# Mutating a nanobody against a DUF2283 domain-containing protein

The target, a DUF2283 domain-containing protein from Alphaproteobacteria: MNDISTFIVRYDRTNDVLYIATKSAPAARGVQDAWGILWRYAGDGDLIGATIMDFDELWGDRTAELAAKLASSFDIPEPQTEITLDHILDR

The starting nanobody: EVQLVESGGGLVQAGESLRLSCAASGSTSGILLMGWYRQPPGKQREGVAAIWDDGELWYAESVKGRFAISKANAKNTVYLQMNSLRPEDTAVYYCKVIRDPRAYWGQGTQVTVSS

Co-folded model of the target and the binder:
């Protein structure tokens, strides 16, 4: 099973934006969900990334909830995802 | 949740045609994409064709001109017309539906093309 450590993860602390990509590939489409997460897809519908604006502001005390969403969408382990999110926030 | 029922696979000779269908049921509002992936023997699953919610089509280069995807919106059903089939098209074909951001997959239908 893949986990988030195999992804490209970058946090822009200045703008509070978290970028997640499963691989370096151009997105054909980005679609924002009701939670404000922008999901990026390749042309065939492969989910290749997510962009989370206001990461610390909206999710800083809800990292377990965000980890559940990311883990479900990327089909990766939720506990490892939560640990990674907490580490990004220096927790 | 979305349930997917695939049909139409089988054994055919090279040059023949098959039509796959996939009916989506359950929570089908807000479908972003319906499409087809395939897994050839001993290889990774690969995209074949997709139709987006705005009608935009996508095809893998290896099937362009031979395969055609279409959708019957009233039935939440996607079709894959496969013409001029080749032995390399042999694979398990999977229906895929996206309700952003979740992907749903069918159980697969076998297509075998003999030379």
């Amino acid at each position: 099973m893949n986990d988030i450590s195999t992804f490209i993860v970058r946090y822009d602390r200045t703008n509070d934006v978290l970028y997640i990509a499963t691989k370096s590939a151009p997105a054909a489409r980005g679609v924002q969900d009701a939670w404000g997460i922008l999901w990026r897809y390749a042309g065939d519908g492969d989910l290749i990334g997510a962009t989370i604006m206001d990461f610390d502001e909206l999710w800083g005390d809800r990292t377990a909830e965000l980890a559940a969403k990311l883990a479900s969408s990327f089909d990766i382990p939720e506990p490892q995802t939560e640990i990674t999110l907490d580490h990004i926030l220096d927790r | 949740e979305v349930q997917l029922v695939e049909s139409g696979g089988g054994l055919v000779q090279a040059g023949e045609s098959l039509r796959l269908s996939c009916a989506a049921s359950g929570s089908t509002s807000g479908i972003l994409l319906m499409g087809w992936y395939r897994q050839p023997p001993g290889k990774q699953r690969e995209g074949v064709a997709a139709i987006w919610d705005d009608g935009e089509l996508w095809y893998a280069e290896s099937v362009k001109g031979r395969f055609a995807i279409s959708k019957a919106n009233a039935k939440n059903t996607v079709y894959l017309q496969m013409n001029s089939l080749r032995p390399e098209d042999t694979a398990v074909y999977y229906c895929k539906v996206i309700r952003d951001p979740r992907a749903y997959w069918g159980q697969g239908t076998q297509v075998t093309v003999s030379s």

The site comprises target strand residues Arg29, Val31, Asp33, Trp39 and Tyr41, a loop containing Gly43, Asp44 and Gly45, and helical Ser72 and Ser73. The nanobody meets it with all three CDR loops and framework residue Tyr37. Numbering runs sequentially along each chain rather than following an antibody scheme.

All structures and effects on binding here are a model's predictions, presumably reasonable but not measured. Each step mutates the template, meaning the best design so far, and is compared with it.

## Step 1: K96H and D100R

Following K96H and D100R, the target is predicted to be bound far worse than by the template. In CDR3, His96 loses the lysine's hydrogen bond to the backbone of target Gly45. Arg100 reaches target Val31 and Asp33 but abandons the aspartate's contacts with Trp39 and Tyr41. Binder Tyr37 also loses its hydrogen bond to the backbone of target Asp44.

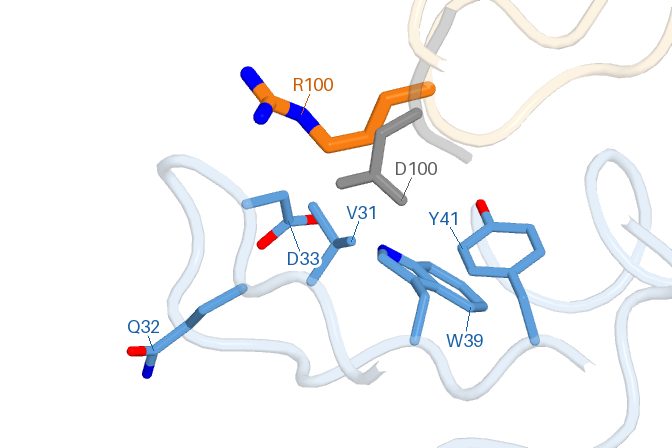
D100R near target Val31, Asp33, Trp39 and Tyr41, with the old side chain gray, the new one orange and target residues blue. Each close-up shows one of several predicted models, with close polar atoms joined by dashes; some don't hold up in repeat predictions, and the text doesn't count them.

## Step 2: D53A and I98M

The D53A/I98M variant probably binds less strongly, according to the prediction. Alanine removes the salt bridge from CDR2 residue Asp53 to target Arg29, while Met98 packs on target Tyr41 and Gly45 as isoleucine does. The lost charge pair is the more visible explanation, although either mutation could contribute.

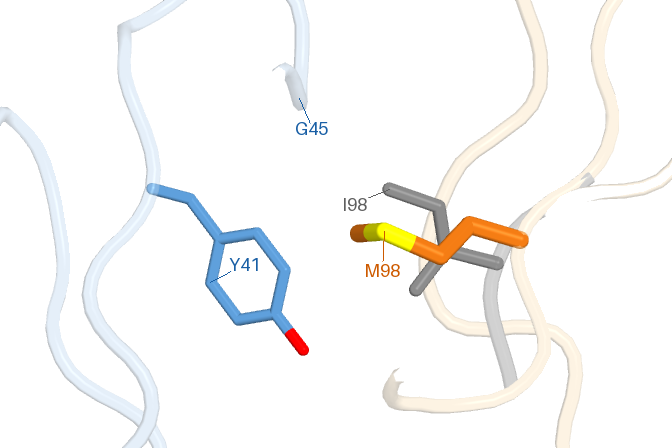
I98M beside target Tyr41 and Gly45.

## Step 3: W52I and W58H

Set against the template, W52I/W58H shows far inferior predicted binding. In the template's CDR2, Trp52 lies against target Arg29, Tyr41, Gly43 and Gly45, and Trp58 covers Gly43 and Asp44. Glycines leave backbone exposed, which suits broad, flat rings. With both rings replaced by smaller groups, the nanobody cannot be placed reliably.

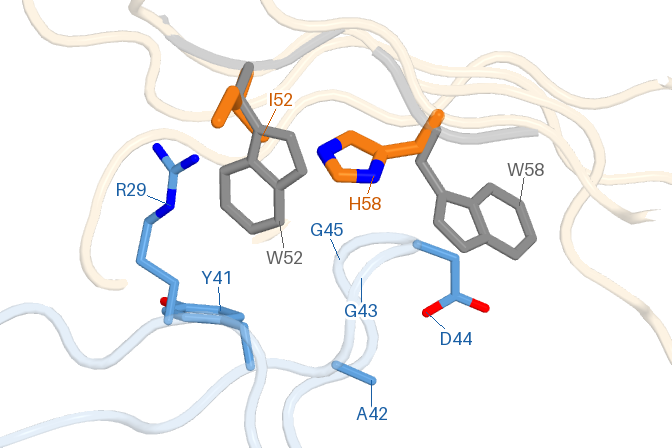
W52I and W58H laid onto the template's pose, near target Arg29, Tyr41 and Gly43 to Gly45.

## Step 4: L32M and K96S

Computed for L32M and K96S: much weaker binding. The template's CDR1 residue Leu32 rests on target Val31 and Tyr41. Methionine is similarly hydrophobic but more flexible, and serine is probably too short to reproduce the lysine's bond to target Gly45. No dependable complex emerges to test these ideas.

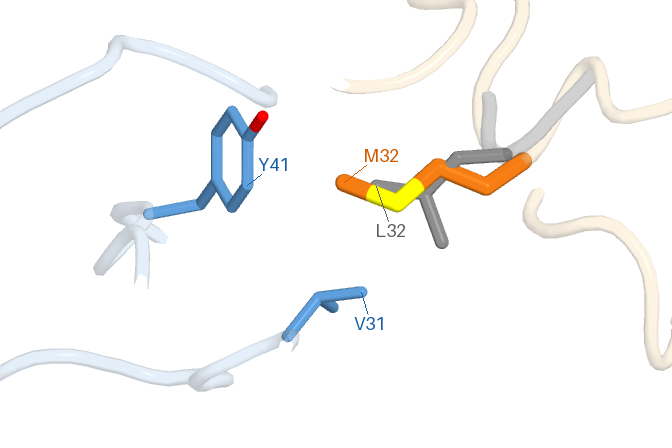
L32M laid onto the template's pose, beside target Val31 and Tyr41.

## Step 5: A50Y and W52H

With A50Y and W52H, the target is expected to be bound far worse. Binder Ala50 only grazes target Asp44, and a tyrosine may not fit there. Histidine meanwhile offers less surface than Trp52. The variant's placement is uncertain, so both explanations are tentative.

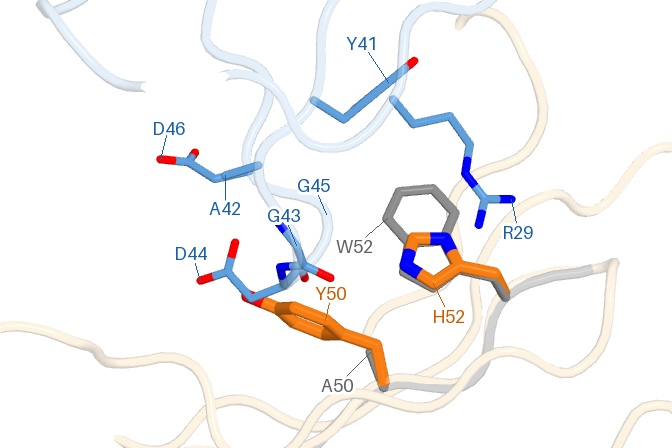
A50Y and W52H laid onto the template's pose, near target Arg29 and Tyr41 to Asp46.

## Step 6: L32N and D100E

The L32N/D100E variant is predicted to bind less strongly. Polar Asn32 loses leucine's contact with target Tyr41 and scarcely reaches Val31. The longer Glu100 leaves target Trp39 and Tyr41 for Val31 and Asp33. Both mutations thus uncover the target's tyrosine, a plausible cost.

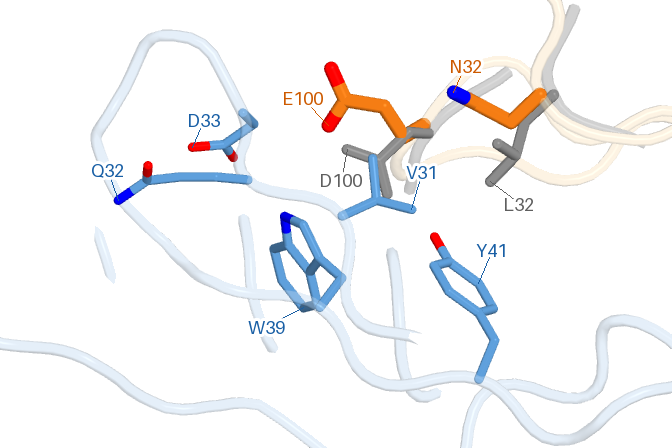
L32N and D100E near target Val31, Asp33, Trp39 and Tyr41.

## Step 7: L32S and W58N

Compared with the template, L32S/W58N has far inferior computed binding, and its orientation is unresolved. Small polar residues replace the leucine on target Val31 and Tyr41 and the tryptophan on target Gly43 and Asp44. Too little packing surface presumably remains.

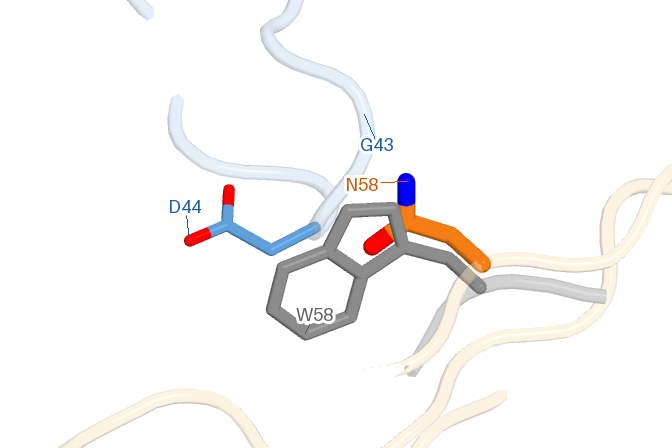
W58N beside target Gly43 and Asp44.

## Step 8: D54E and D100E

Computed for D54E and D100E: much weaker binding. In CDR2, Glu54 keeps the aspartate's charge but not its salt bridge to target Arg29. Glu100 now hydrogen-bonds to target Trp39 instead of Tyr41 and lies close to Asp33, where like charges may repel. Conserving charge does not conserve geometry.

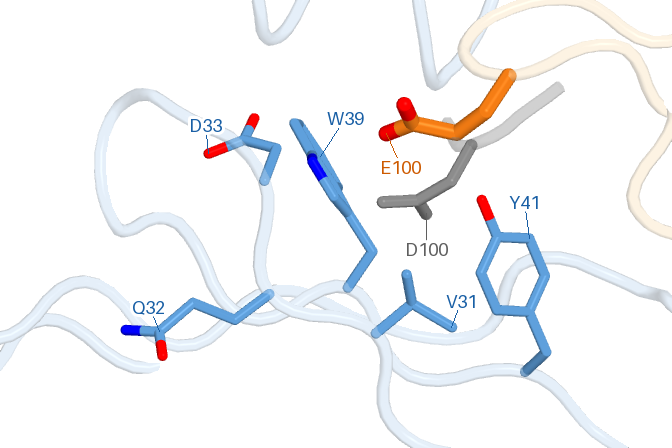
D100E near target Asp33, Trp39 and Tyr41.

## Step 9: L32P and W58Y

Following L32P and W58Y, predicted binding is far worse than the template's. Tyr58 still covers target Gly43 and Asp44, but Pro32 retains only Val31, losing Tyr41. Binder Asp53 also loses its salt bridge to target Arg29, despite new packing elsewhere. Proline's rigid backbone may disturb the neighboring loops.

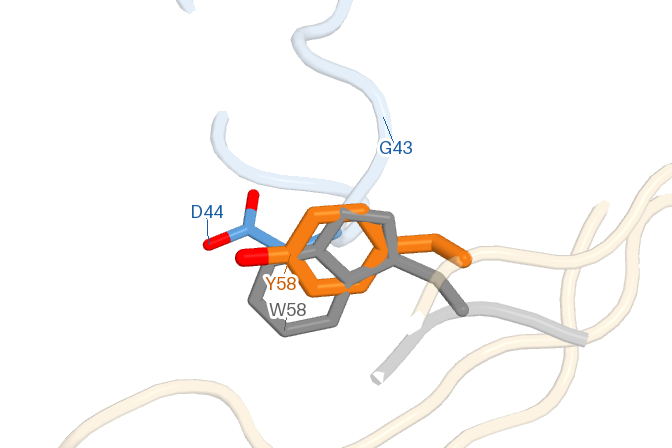
W58Y beside target Gly43 and Asp44.

## Step 10: E56S and P101F

The E56S/P101F variant is predicted to bind more strongly. In CDR3, Pro101 touches target Trp39 and Ser73, whereas Phe101 spreads across Val31, Asp33, Trp39 and Tyr41 and hydrogen-bonds through backbone to Ser73. Binder Arg102 gains contact with target Ser72.

These gains apparently outweigh the losses: CDR2 residue Ser56 gives up the glutamate's salt bridge to target Arg29, and binder Asp100 releases target Val31, Trp39 and its hydrogen bond to Tyr41. An aromatic ring plausibly suits this largely hydrophobic patch. Both mutations enter the template.

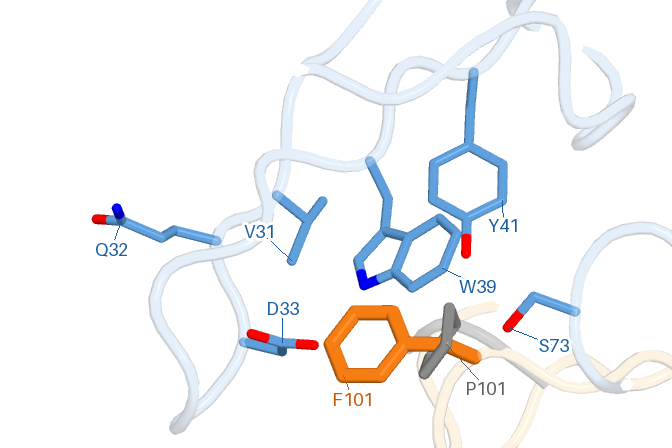
P101F among target Val31, Asp33, Trp39, Tyr41 and Ser73.

## Step 11: W52Y and D54N

Set against the new template, W52Y/D54N shows far inferior predicted binding. Tyr52 hydrogen-bonds to the backbone of target Ala42 and Gly43 but loses tryptophan's packing on Tyr41, Gly43 and Gly45. Neutral Asn54 loses the salt bridge to target Arg29. The added hydrogen bond seems insufficient compensation.

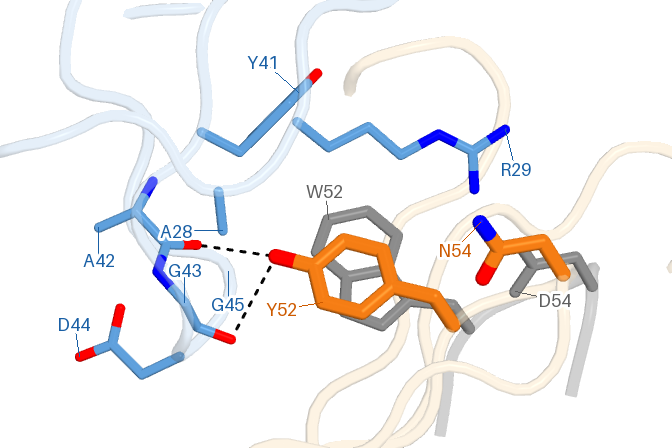
W52Y and D54N near target Arg29 and Tyr41 to Gly45.

## Step 12: S29F and F101P

Computed for S29F and F101P: much weaker binding. Binder position 29, in CDR1, makes no stable contact as either residue. Restoring Pro101 shrinks its footprint to target Trp39 and Ser73, and binder Asp100 resumes its earlier contacts. Because Ser56 remains, this points to Phe101 as the source of the gain in step 10, though S29F could act indirectly.

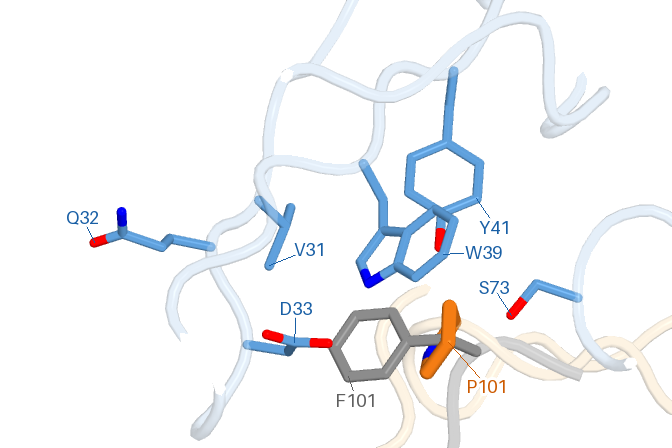
F101P near target Val31, Trp39, Tyr41 and Ser73.

## Step 13: W52E and F101Y

After W52E and F101Y, the target is expected to be bound far worse, with no reliable arrangement of the complex. Glutamate replaces the broad ring of binder Trp52 with a charge near the target's acidic loop. Tyr101 adds only a hydroxyl, whose effect cannot be separated from that drastic change.

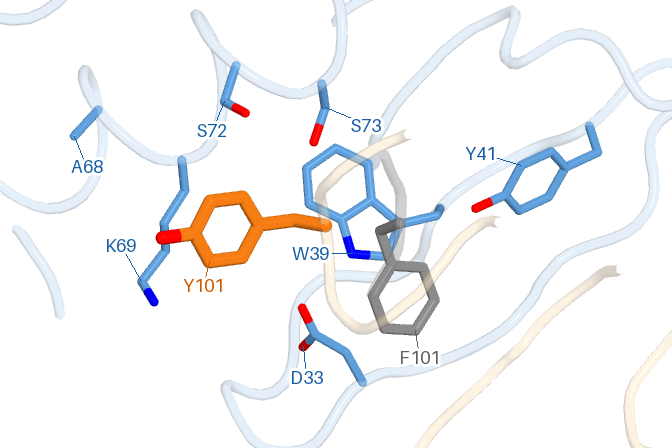
F101Y near target Asp33, Trp39, Tyr41, Ser72 and Ser73.

## Step 14: L33F and D54N

The L33F/D54N variant probably binds more strongly, by the model's estimate. In CDR1, Leu33 only brushes the target loop, whereas Phe33 packs on Asp44 and Gly45, plausibly filling spare room. Binder Ala50 loses contact with target Asp44, and Asn54 again forfeits the salt bridge to Arg29. That bridge appears dispensable, which casts suspicion on W52Y in step 11. Both mutations are carried forward.

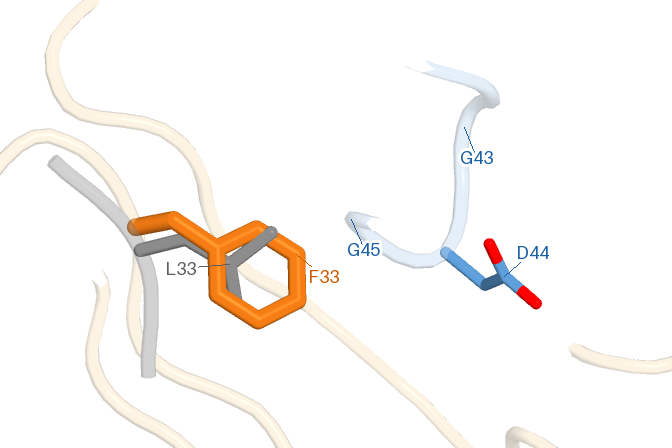
L33F beside target Gly43, Asp44 and Gly45.

## Step 15: N54D and F101L

Compared with the updated template, N54D/F101L has inferior predicted binding. The restored Asp54 does not recover its salt bridge. Leu101 covers target Val31, Asp33, Trp39 and Tyr41 but lacks the backbone hydrogen bond to Ser73, and binder Leu32 slips off target Tyr41. Hydrophobicity alone may not replace the ring's shape.

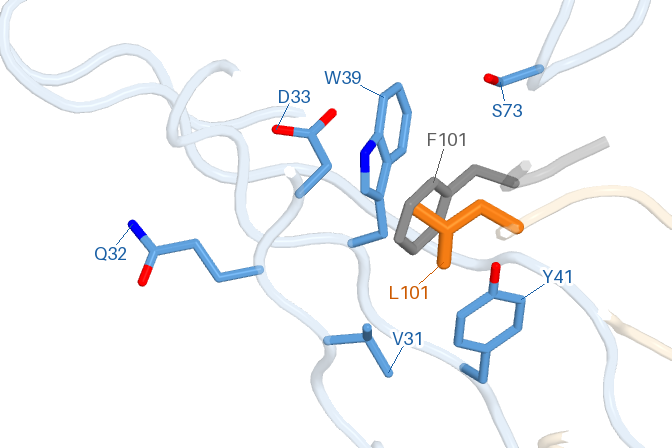
F101L among target Val31, Asp33, Trp39, Tyr41 and Ser73.

## Step 16: W58K and I98L

Computed for W58K and I98L: much weaker binding, without a trustworthy placement. Lysine might be expected to pair with target Asp44, but it lacks the flat face of binder Trp58. Leucine also shifts the branch point of the side chain that packs on target Tyr41 and Gly45. Either could be responsible.

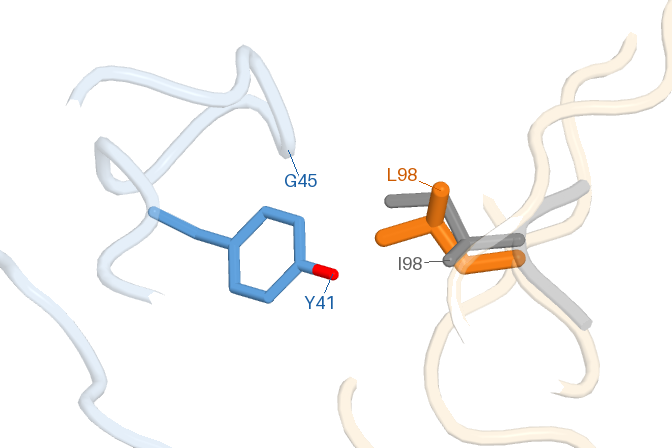
I98L beside target Tyr41 and Gly45.

## Step 17: W52H and I98L

Following W52H and I98L, the target is predicted to be bound far worse. His52 keeps the hydrogen bond to the backbone of target Gly43 but none of tryptophan's packing. Leu98 loses target Gly45, and binder Phe101 loses its bond to target Ser73. The hydrogen bond at position 52 seems insufficient without the surrounding packing.

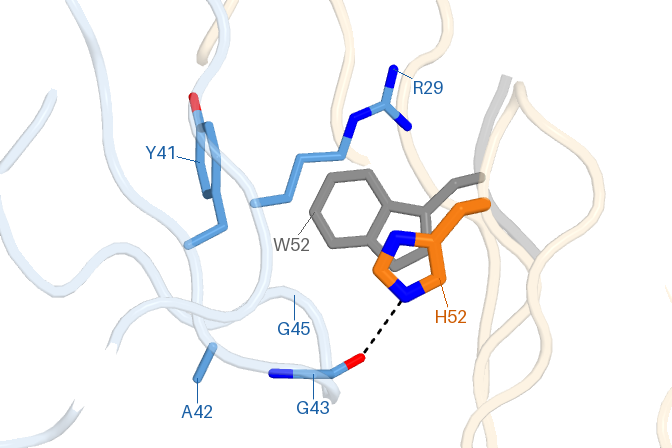
W52H near target Arg29, Tyr41, Gly43 and Gly45.

## Step 18: D53W and K96H

The D53W/K96H variant is predicted to bind far less strongly, and its position is uncertain. The mutations remove the acid paired with target Arg29 and the amine bonded to the backbone of target Gly45. Steps 1 and 2 are consistent with both mattering.

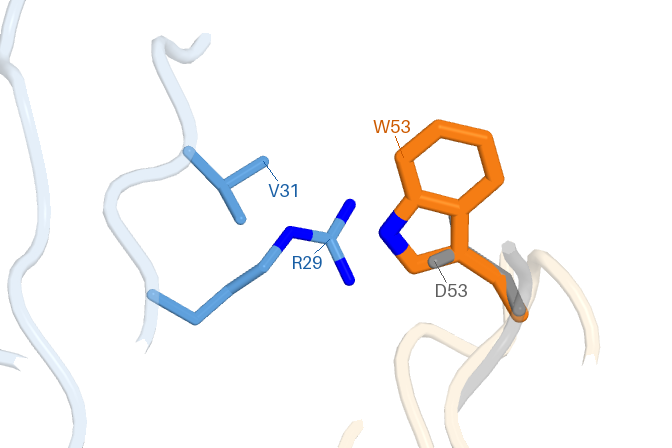
D53W laid onto the template's pose, near target Arg29 and Val31.

## Step 19: L32I and N54Y

Set against the template, L32I/N54Y shows far inferior computed binding. Tyr54 packs on target Arg29, which the asparagine hardly reaches, but Ile32 makes only glancing contact with target Val31 and Tyr41. Isoleucine branches nearer the backbone and may lack leucine's reach, although the contacts do not clearly explain so large a drop.

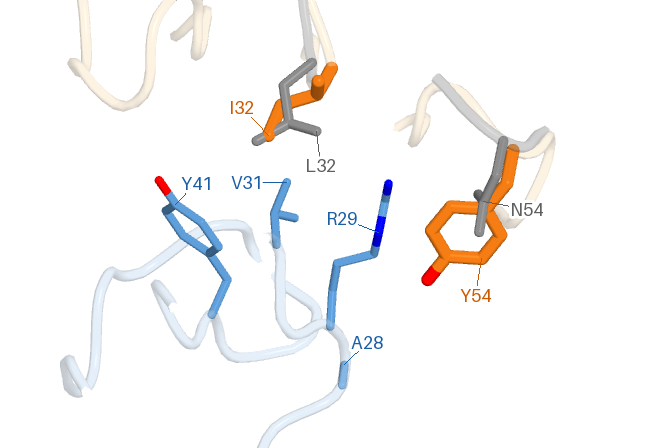
L32I and N54Y near target Arg29, Val31 and Tyr41.

## What the target wants from a binder

The best design comes from step 14, carries L33F, D54N, E56S and P101F, and is predicted to bind far better than the start, with a confidently modelled interface.

Its sequence: EVQLVESGGGLVQAGESLRLSCAASGSTSGILFMGWYRQPPGKQREGVAAIWDNGSLWYAESVKGRFAISKANAKNTVYLQMNSLRPEDTAVYYCKVIRDFRAYWGQGTQVTVSS

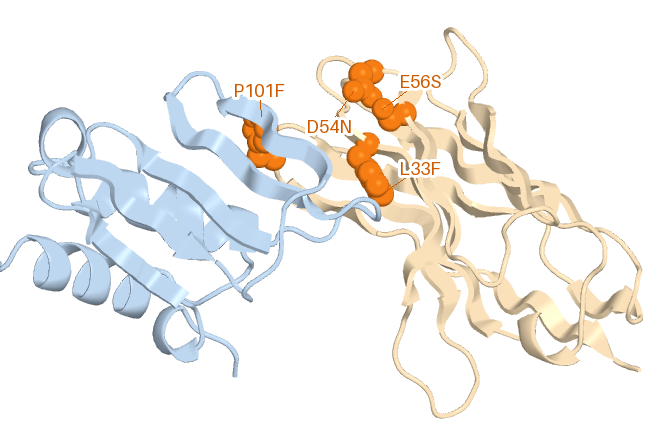
The final complex, with the target pale blue, the binder pale orange and side chains that differ from the start as orange spheres.

The predictions favor broad aromatic side chains on the target's glycine-rich loop, supplied by binder Trp52, Trp58 and Phe33. On the target's Val31, Trp39 and Tyr41 patch, they favor closely fitted hydrophobic groups: binder Leu32, Ile98 and Phe101.

The favored polar contacts join binder Asp53 to target Arg29, binder Lys96 to the backbone of target Gly45, and binder Tyr37 to the backbone of target Asp44. Acids at binder positions 54 and 56 appear unnecessary.

Since mutations always come in pairs, individual assignments remain inferences. Taken together, the predictions disfavor shrinking either tryptophan, reshaping Leu32 or Ile98, removing Asp53 or Lys96, and lengthening binder residue 100 toward target Asp33.